The binder covered a patch of a tetrapod sulfurtransferase where an exposed tryptophan and a proline sat among several glutamates. Beside them, a glycine-containing loop led into a helix bearing positively charged side chains. All structures and outcomes described here were predicted by computation, and none was measured in an experiment.

Target sequence: MRVKLKQTEMNYRECSQAPELRSSEEVYHNFCTAASQSVTYKELKKLLHSKSNLLIDVREPWEVLEYGKIPGFFNIPLGEIGQALQMDSEDFKEKYNQDMPSKSDSLVFSCLGGVRSKKALNTALSLGYESARHYPGGWQEWESYEYPEKKK

Starting binder sequence: QSYAEEIARLWRELRRLWRELLRRAGDNYDYSSGYRAKYYALLEAEKRGDEREVIRILRAMIDILREILRKL

A model of the two together, with the target as the first chain:
Amino acid sequence: MRVKLKQTEMNYRECSQAPELRSSEEVYHNFCTAASQSVTYKELKKLLHSKSNLLIDVREPWEVLEYGKIPGFFNIPLGEIGQALQMDSEDFKEKYNQDMPSKSDSLVFSCLGGVRSKKALNTALSLGYESARHYPGGWQEWESYEYPEKKK
Amino acid sequence: QSYAEEIARLWRELRRLWRELLRRAGDNYDYSSGYRAKYYALLEAEKRGDEREVIRILRAMIDILREILRKL
């Protein structure tokens, strides 16, 4: 079976690291979730014009204040994600001024450069948010494409 | 008013320390819950105009950031 995904570094890294006869369940989970759980810059720009996604910036509030934010994202710091996704809907609305997502909602996490947003994604997946994704390019990539003069 | 000048000075120092923290710690940093709780209390004090409390919280946050940076 030819796997076209070997030509991408993301799929290559995950596929090539599963050589033995272990349970396919664990291999499938890592392969499928990693490949389907990232959004590119172009995909994110399209998502900003759709109101069907809940877009969460997991940077600290001072980073958002100091450096700016991707339009449409609201801020829940990484250290609060586990609690936030297990709150009462009334408490969530009061604290974040956003409706509590359902487990089927499409969540997209972002941070500075993909490390914190991956952690938030993994937390959301463990809590049953199976449509969750993250933007691995983060604010660094967003800023570089949107404001190239500012970065130079 | 002396409070306004001191608040502005403390904010400039706090922002300087935040920039330094991001520069040194990068995307792998996670704040202690004590620091973030003070940040939320600062925002509430500013909203109600409690300038003495704003100064007290700003000074405490600056001390916390300096300690974090010393340990990096």
């Amino acid at each position: 079976m030819r796997v076209k995904l070997k030509q991408t570094e993301m799929n290559y890294r995950e596929c090539s690291q599963a050589p033995e006869l272990r349970s396919s369940e664990e291999v499938y989970h890592n392969f499928c979730t990693a490949a389907s759980q990232s959004v590119t810059y172009k995909e994110l720009k399209k998502l900003l014009h759709s109101k069907s996604n809940l877009l969460i910036d997991v940077r600290e509030p001072w980073e958002v204040l100091e450096y700016g934010k991707i339009p449409g994202f609201f801020n829940i710091p990484l250290g609060e994600i586990g609690q936030a996704l297990q709150m009462d809907s009334e408490d969530f609305k009061e604290k974040y001024n956003q409706d509590m997502p359902s487990k089927s909602d499409s969540l997209v996490f972002s941070c500075l450069g993909g490390v914190r947003s991956k952690k938030a994604l993994n937390t959301a997946l463990s809590l049953g948010y199976e449509s969750a994704r993250h933007y691995p390019g983060g604010w660094q990539e967003w800023e570089s494409y949107e404001y190239p003069e500012k970065k130079k | 008013q002396s409070y306004a000048e001191e608040i502005a000075r403390l904010w400039r120092e706090l922002r300087r320390l935040w920039r330094e923290l991001l520069r040194r710690a990068g995307d792998n940093y996670d704040y202690s819950s004590g620091y973030r709780a003070k940040y939320y209390a600062l925002l509430e004090a500013e909203k109600r105009g409690d300038e003495r409390e704003v100064i007290r919280i700003l000074r405490a946050m600056i001390d916390i950031l300096r300690e974090i940076l010393r340990k990096l």

The binder began with three helices. On the first, R15 and R19 formed salt bridges with target E66, W18 lay against target W62, and L22 touched target W62, Y67 and L112. In the following loop, binder D27 hydrogen-bonded to the backbone of target G113, G114 and V115 and paired with R116, while binder Y31 rested on target E60 and W62. On the second helix, R36 paired with target E60 and E80, and Y39 and Y40 covered target P61.

Each step made replacements in the template, meaning the best binder so far, and was judged against it.

Step 1 introduced E6->R/L22->R, and the modelled interface deteriorated. No reliable binding arrangement emerged. Binder E6 had made no steady contact, whereas L22 had nestled against target W62, Y67 and L112. A charge among these largely nonpolar groups was the likelier problem, though the replacements were not tested separately.

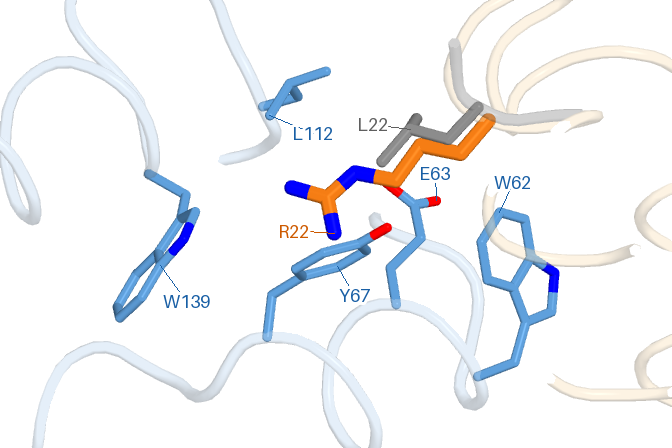
L22->R overlaid on the earlier pose near target W62, Y67 and L112, with the old side chain gray, the new one orange and target residues blue. Dashes in these pictures mark polar contacts in a single prediction; the description keeps to bonds found in a majority of the models.

With W18->Q/Y31->L in step 2, the modelled interface improved greatly. Binder Q18 still touched target W62, while L31 kept target E60 but let go of W62. Binder Y29 now lay against E60 and hydrogen-bonded to W62, and binder N28 reached target V115. Removing bulky rings may have let the loop settle, but neither replacement could be credited alone. This became the template.

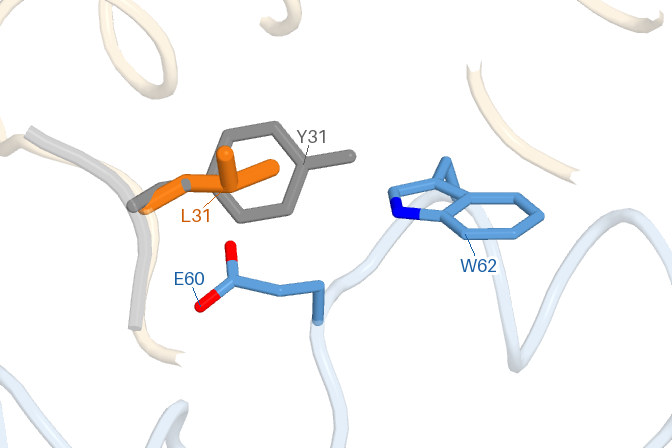
Y31->L beside target E60 and W62.

Step 3 tried Q18->N/L22->K, and the modelled interface deteriorated sharply. The binder could not be placed with confidence. Both original residues had touched target W62. Asparagine has less reach than glutamine, and lysine, like arginine before it, brought a charge to position 22, so either could have disturbed the packing.

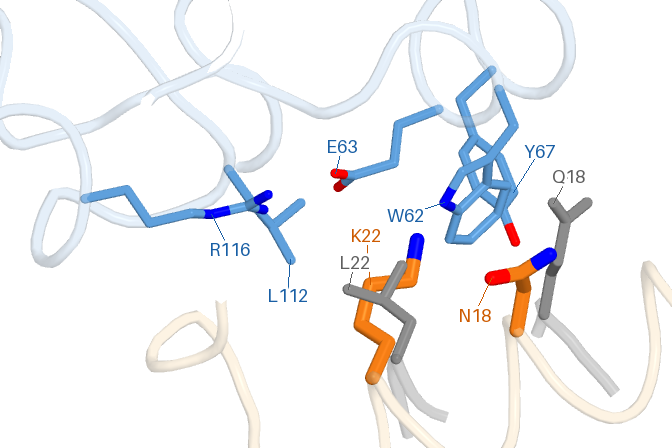
L22->K and Q18->N near target W62, Y67 and L112.

In step 4, N28->M/Y39->F made the modelled interface deteriorate. Binder M28 stayed against target V115 but lacked the hydrogen bond that N28 had made to target K119. Binder F39 kept target P61 and W62 and added L65, while Y29 lost its packing against target E63 and R116. The cost seemed to lie in the loop, since methionine is a poor partner for a lysine.

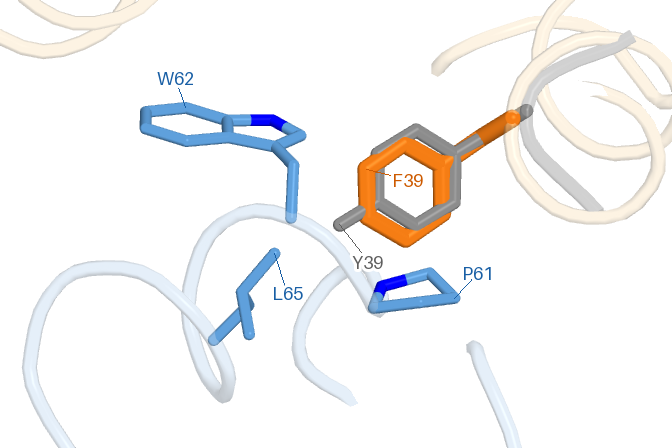
Y39->F beside target P61, W62 and L65.

R19->E/R36->V came in step 5, where the modelled interface deteriorated badly. No dependable pose remained. Binder R19 had paired with target E66, and R36 had bridged target E60 and E80 while lying along P61 and P77. Reversing one positive charge and removing another plausibly spoiled the fit to this acidic surface.

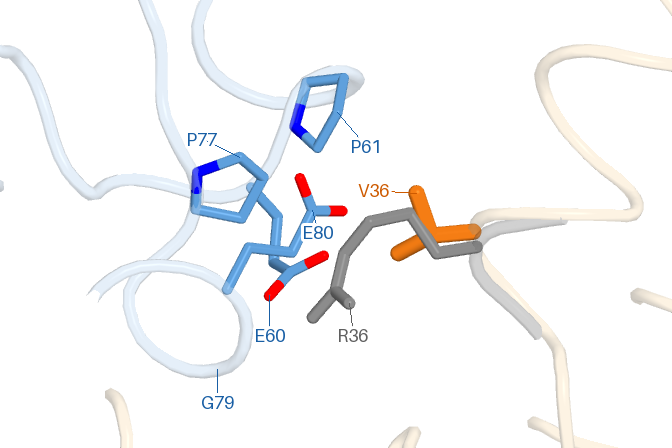
R36->V overlaid on the earlier pose near target E60, P61, P77 and E80.

Step 6 made Y29->M/I64->M, with a large deterioration of the modelled interface. The binder's position became uncertain. Its Y29 had packed against target E60, E63 and R116 and hydrogen-bonded to W62 and E63, whereas its I64 had no steady contact. Suspicion fell on losing tyrosine's combination of a flat ring and a hydroxyl.

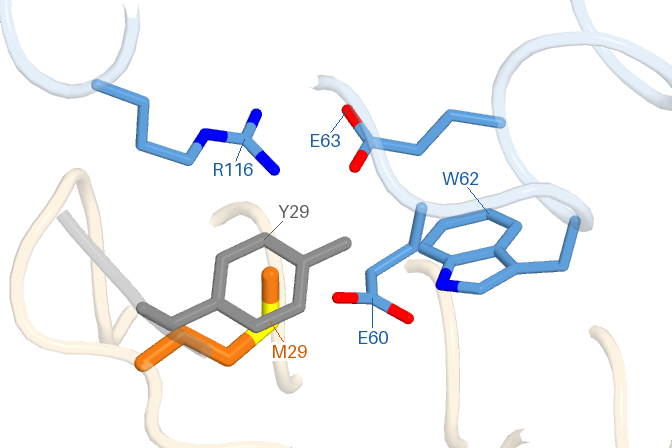
Y29->M overlaid on the earlier pose near target E60, W62, E63 and R116.

After Y29->F/L31->P in step 7, the modelled interface deteriorated. Binder F29 touched target W62 and R116 but, lacking the hydroxyl, lost the hydrogen bonds to W62 and E63. Binder P31 still met target E60, although proline may have constrained the loop. Binder L22 also lost target L112, and binder D30 lost a hydrogen bond to the backbone of target G79.

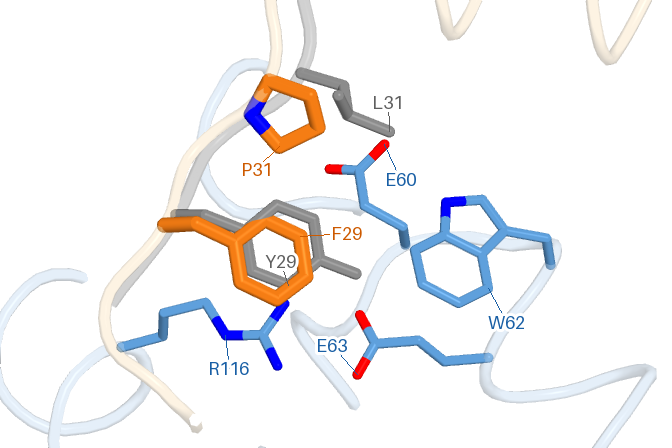
Y29->F and L31->P near target E60, W62, E63 and R116.

For D27->S/R36->H, in step 8, the modelled interface deteriorated severely. There was no trustworthy pose. Binder D27 had been hydrogen-bonding to the target backbone from L112 to V115 beside R116, an arrangement typical of a site that holds an anion. Serine lacks that charge, and the shorter, usually neutral histidine was unlikely to bridge target E60 and E80 as R36 had.

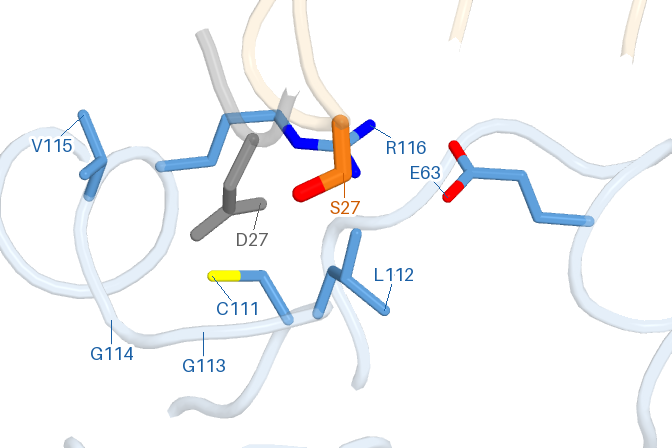
D27->S overlaid on the earlier pose near target C111 through R116.

Step 9 brought L22->I/D63->E, and the modelled interface deteriorated markedly. Binder I22 kept target W62 and L112 but no longer touched Y67. Binder position 63 had no steady contact either way, and D27 even gained a hydrogen bond to the backbone of target R116. Isoleucine's branching near the backbone may have fitted poorly, but the contacts hardly explained so large a loss.

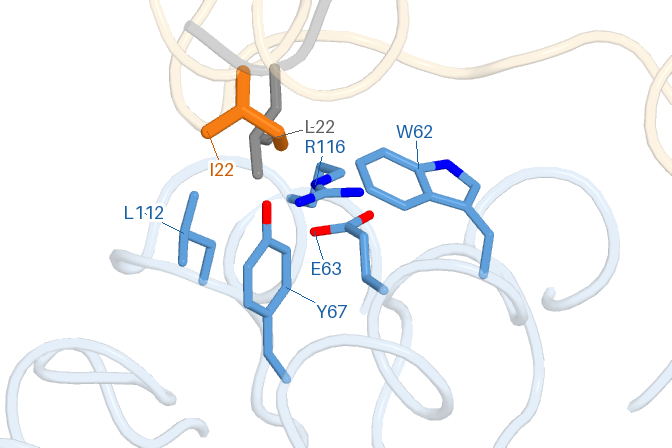
L22->I near target W62, Y67 and L112.

Under D27->E/N28->E in step 10, the modelled interface deteriorated. Binder E27 preserved the salt bridge to target R116 and much of the backbone bonding, but lost G114 and C111. Binder E28 held neither target V115 nor K119, and Y29 slipped off target R116. The charge at position 27 apparently still suited the site, while the longer side chains may have displaced the loop.

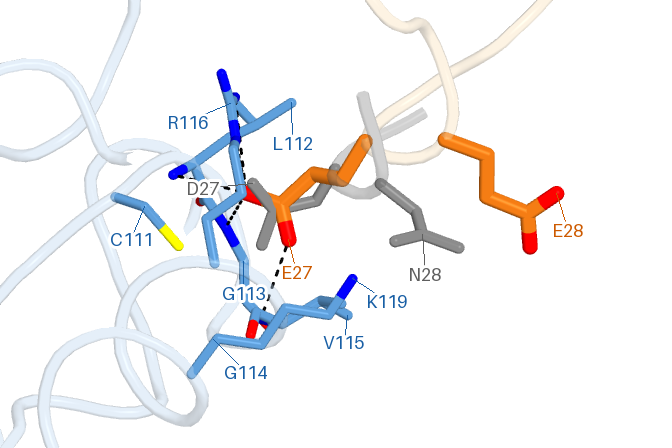
D27->E and N28->E near target C111 through R116 and K119.

Step 11 tested R19->F/D27->T, and the modelled interface deteriorated by a wide margin. The binder shifted on the target. Its F19 found no steady partner in place of the salt bridge to target E66. Its T27 gave up the backbone hydrogen bonds, instead touching target L78 and R116 and bonding to K119, while binder N28 lost target V115 and K119. Either missing charge could have loosened the original pose.

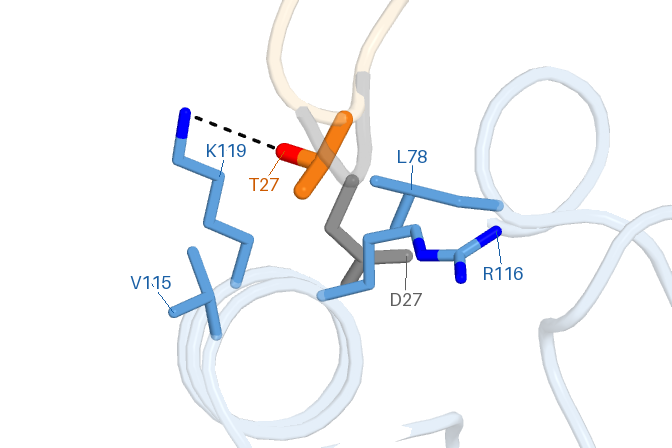
D27->T near target L78, V115, R116 and K119, with the old binder overlaid on the new pose.

With Q18->Y/D27->Q in step 12, the modelled interface deteriorated steeply. The prediction settled on no convincing arrangement. Glutamine at binder position 27 could accept hydrogen bonds but offered no charge to target R116. Tyrosine also returned a large ring to position 18, possibly crowding target W62.

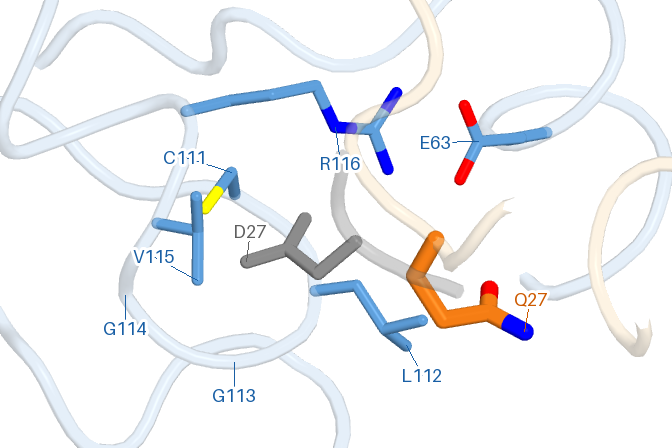
D27->Q overlaid on the earlier pose near target C111 through R116.

Step 13 combined Y39->F/E46->I, and the modelled interface improved. Binder F39 again added target L65 to its contacts with P61 and W62, a nonpolar patch well suited to phenylalanine. Binder position 46 had no steady contact before or after. Binder D30 lost its bond to target G79, but also its unfavorable closeness to target E60. The gain could not be assigned to one replacement, though it cast further suspicion on N28->M in step 4. Both replacements entered the template.

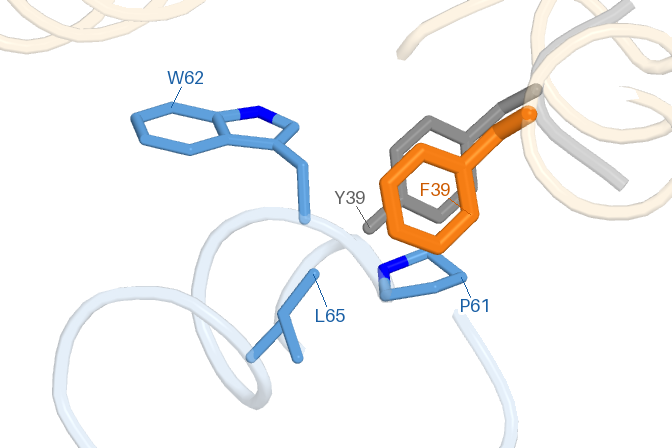
Y39->F against target P61, W62 and L65.

D27->W/Y40->L, in step 14, caused the modelled interface to deteriorate heavily. No pose could be trusted. A bulky, neutral tryptophan probably could not occupy the target loop as binder D27 had. The ring of binder Y40, which had rested on target P61, was removed too, so its share of the loss remained unknown.

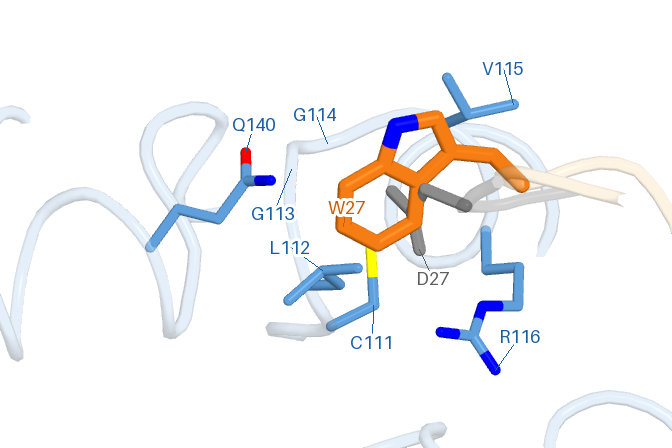
D27->W overlaid on the earlier pose near target C111 through R116 and Q140.

Step 15 introduced L31->E/V54->S, and the modelled interface deteriorated strongly. Binder L31 had packed against target E60 and bonded to it through the backbone, whereas E31 set a like charge beside it. Binder L22 and D27 each lost an interaction with target L112, despite new packing by binder L22 on target E63 and Y35 on target W62. Binder position 54 had no steady target contact, but serine there might have weakened the fold.

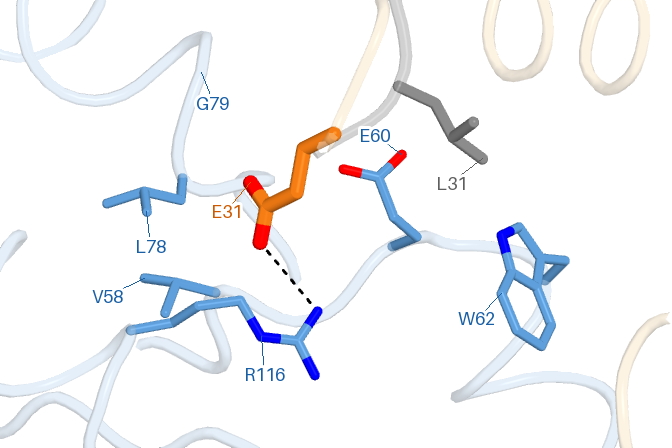
L31->E near target E60, W62, G79 and R116.

In step 16, Y29->L/L31->E led the modelled interface to deteriorate. Binder L29 touched target W62 and R116 without tyrosine's hydrogen bonds, and binder N28 lost target V115 and K119. Binder E31 again sat near target E60, although it now bonded to the backbone of target G79. That bond may have partly offset the repulsion.

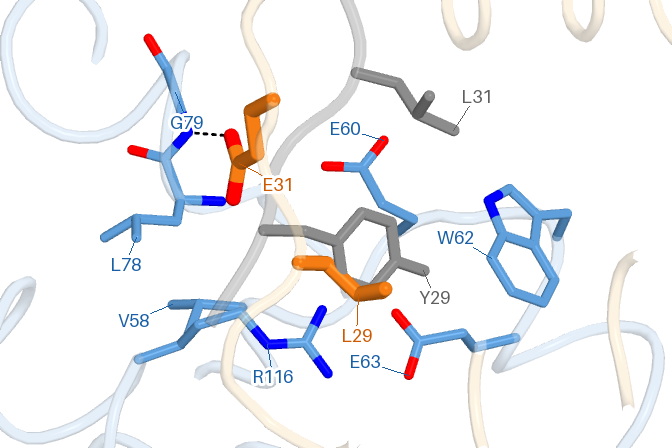
Y29->L and L31->E near target E60, W62, E63, G79 and R116.

Step 17 made Q18->M/F39->N, and the modelled interface deteriorated substantially. The binder had no well-defined placement. Small, polar asparagine was probably poor cover for target P61, W62 and L65, where binder F39 had lain. Methionine in place of binder Q18 may also have altered the fit against W62.

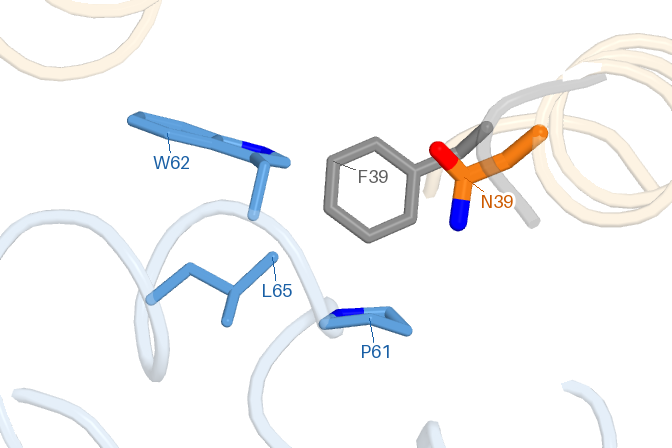
F39->N beside target P61, W62 and L65.

After S33->A/I64->M in step 18, the modelled interface was essentially unchanged, and the template was kept. Neither binder position touched the target steadily, before or after. That I64->M was tolerated here supported the inference that Y29->M had done the damage in step 6.

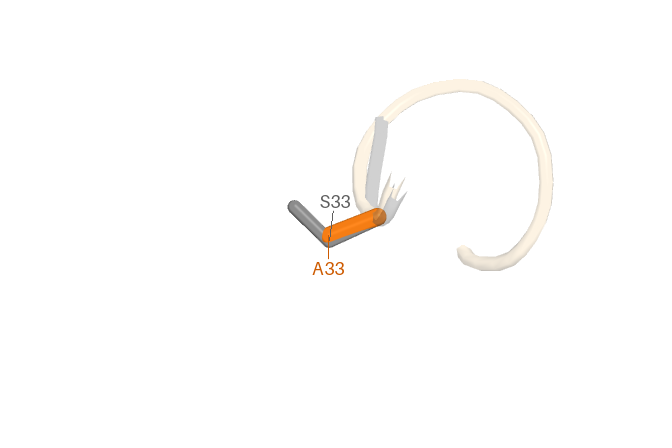
S33->A, with no target residue close enough to be drawn.

Step 19 paired L31->E/L43->M, and the modelled interface deteriorated. Binder E31 once more faced the like charge of target E60, and M43 lost the faint contact L43 had with target L65. Binder N28 lost its hydrogen bond to target K119, and Y29 its bond to target W62. New contacts from binder Y35 to target W62 and Y40 to target E80 apparently did not compensate.

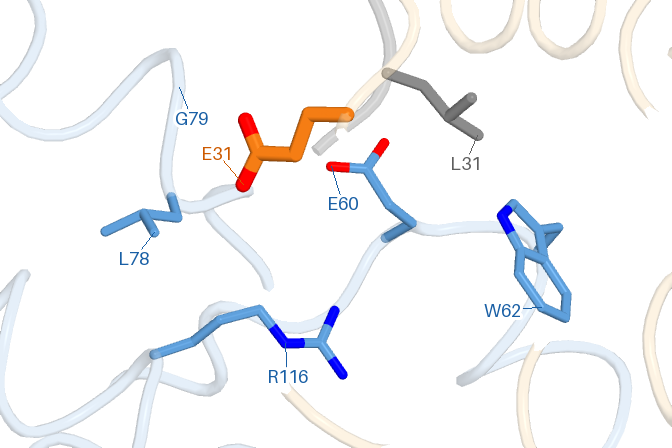
L31->E near target E60, W62, L78, G79 and R116.

The best design was the template from step 13, carrying W18->Q/Y31->L/Y39->F/E46->I. Its modelled interface was confidently placed and greatly improved over the start.

Final binder sequence: QSYAEEIARLWRELRRLQRELLRRAGDNYDLSSGYRAKFYALLEAIKRGDEREVIRILRAMIDILREILRKL

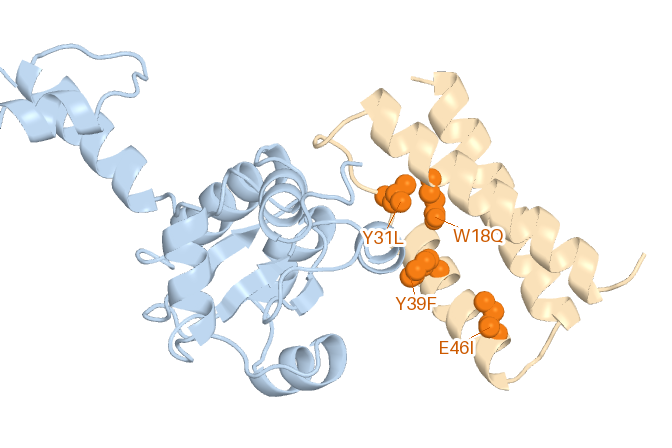
The whole final complex, with the target pale blue, the binder pale orange and side chains that differ from the start shown as orange spheres.

Because replacements came in pairs, the lessons for single positions remained inferences. The predictions favored aspartate at binder position 27, held by the target backbone from L112 to V115 and by R116. In the same binder loop, they favored asparagine at 28 for target V115 and K119, tyrosine at 29 to hydrogen-bond with target W62 and E63, and leucine at 31 against target E60.

Around target W62, the preferred binder had glutamine at 18, leucine at 22 reaching target Y67 and L112, and phenylalanine at 39 covering target P61 and L65, with Y40 also on P61. Its arginines met the target's glutamates, R15 and R19 at E66 and R36 at E60 and E80, although R15 was never varied.

The predictions disfavored designs that neutralized or lengthened binder D27, removed the hydroxyl of Y29, or gave up R19 or R36. They also argued against a positive charge or isoleucine at binder position 22, a small polar residue at 39, and an acid at 31 beside target E60.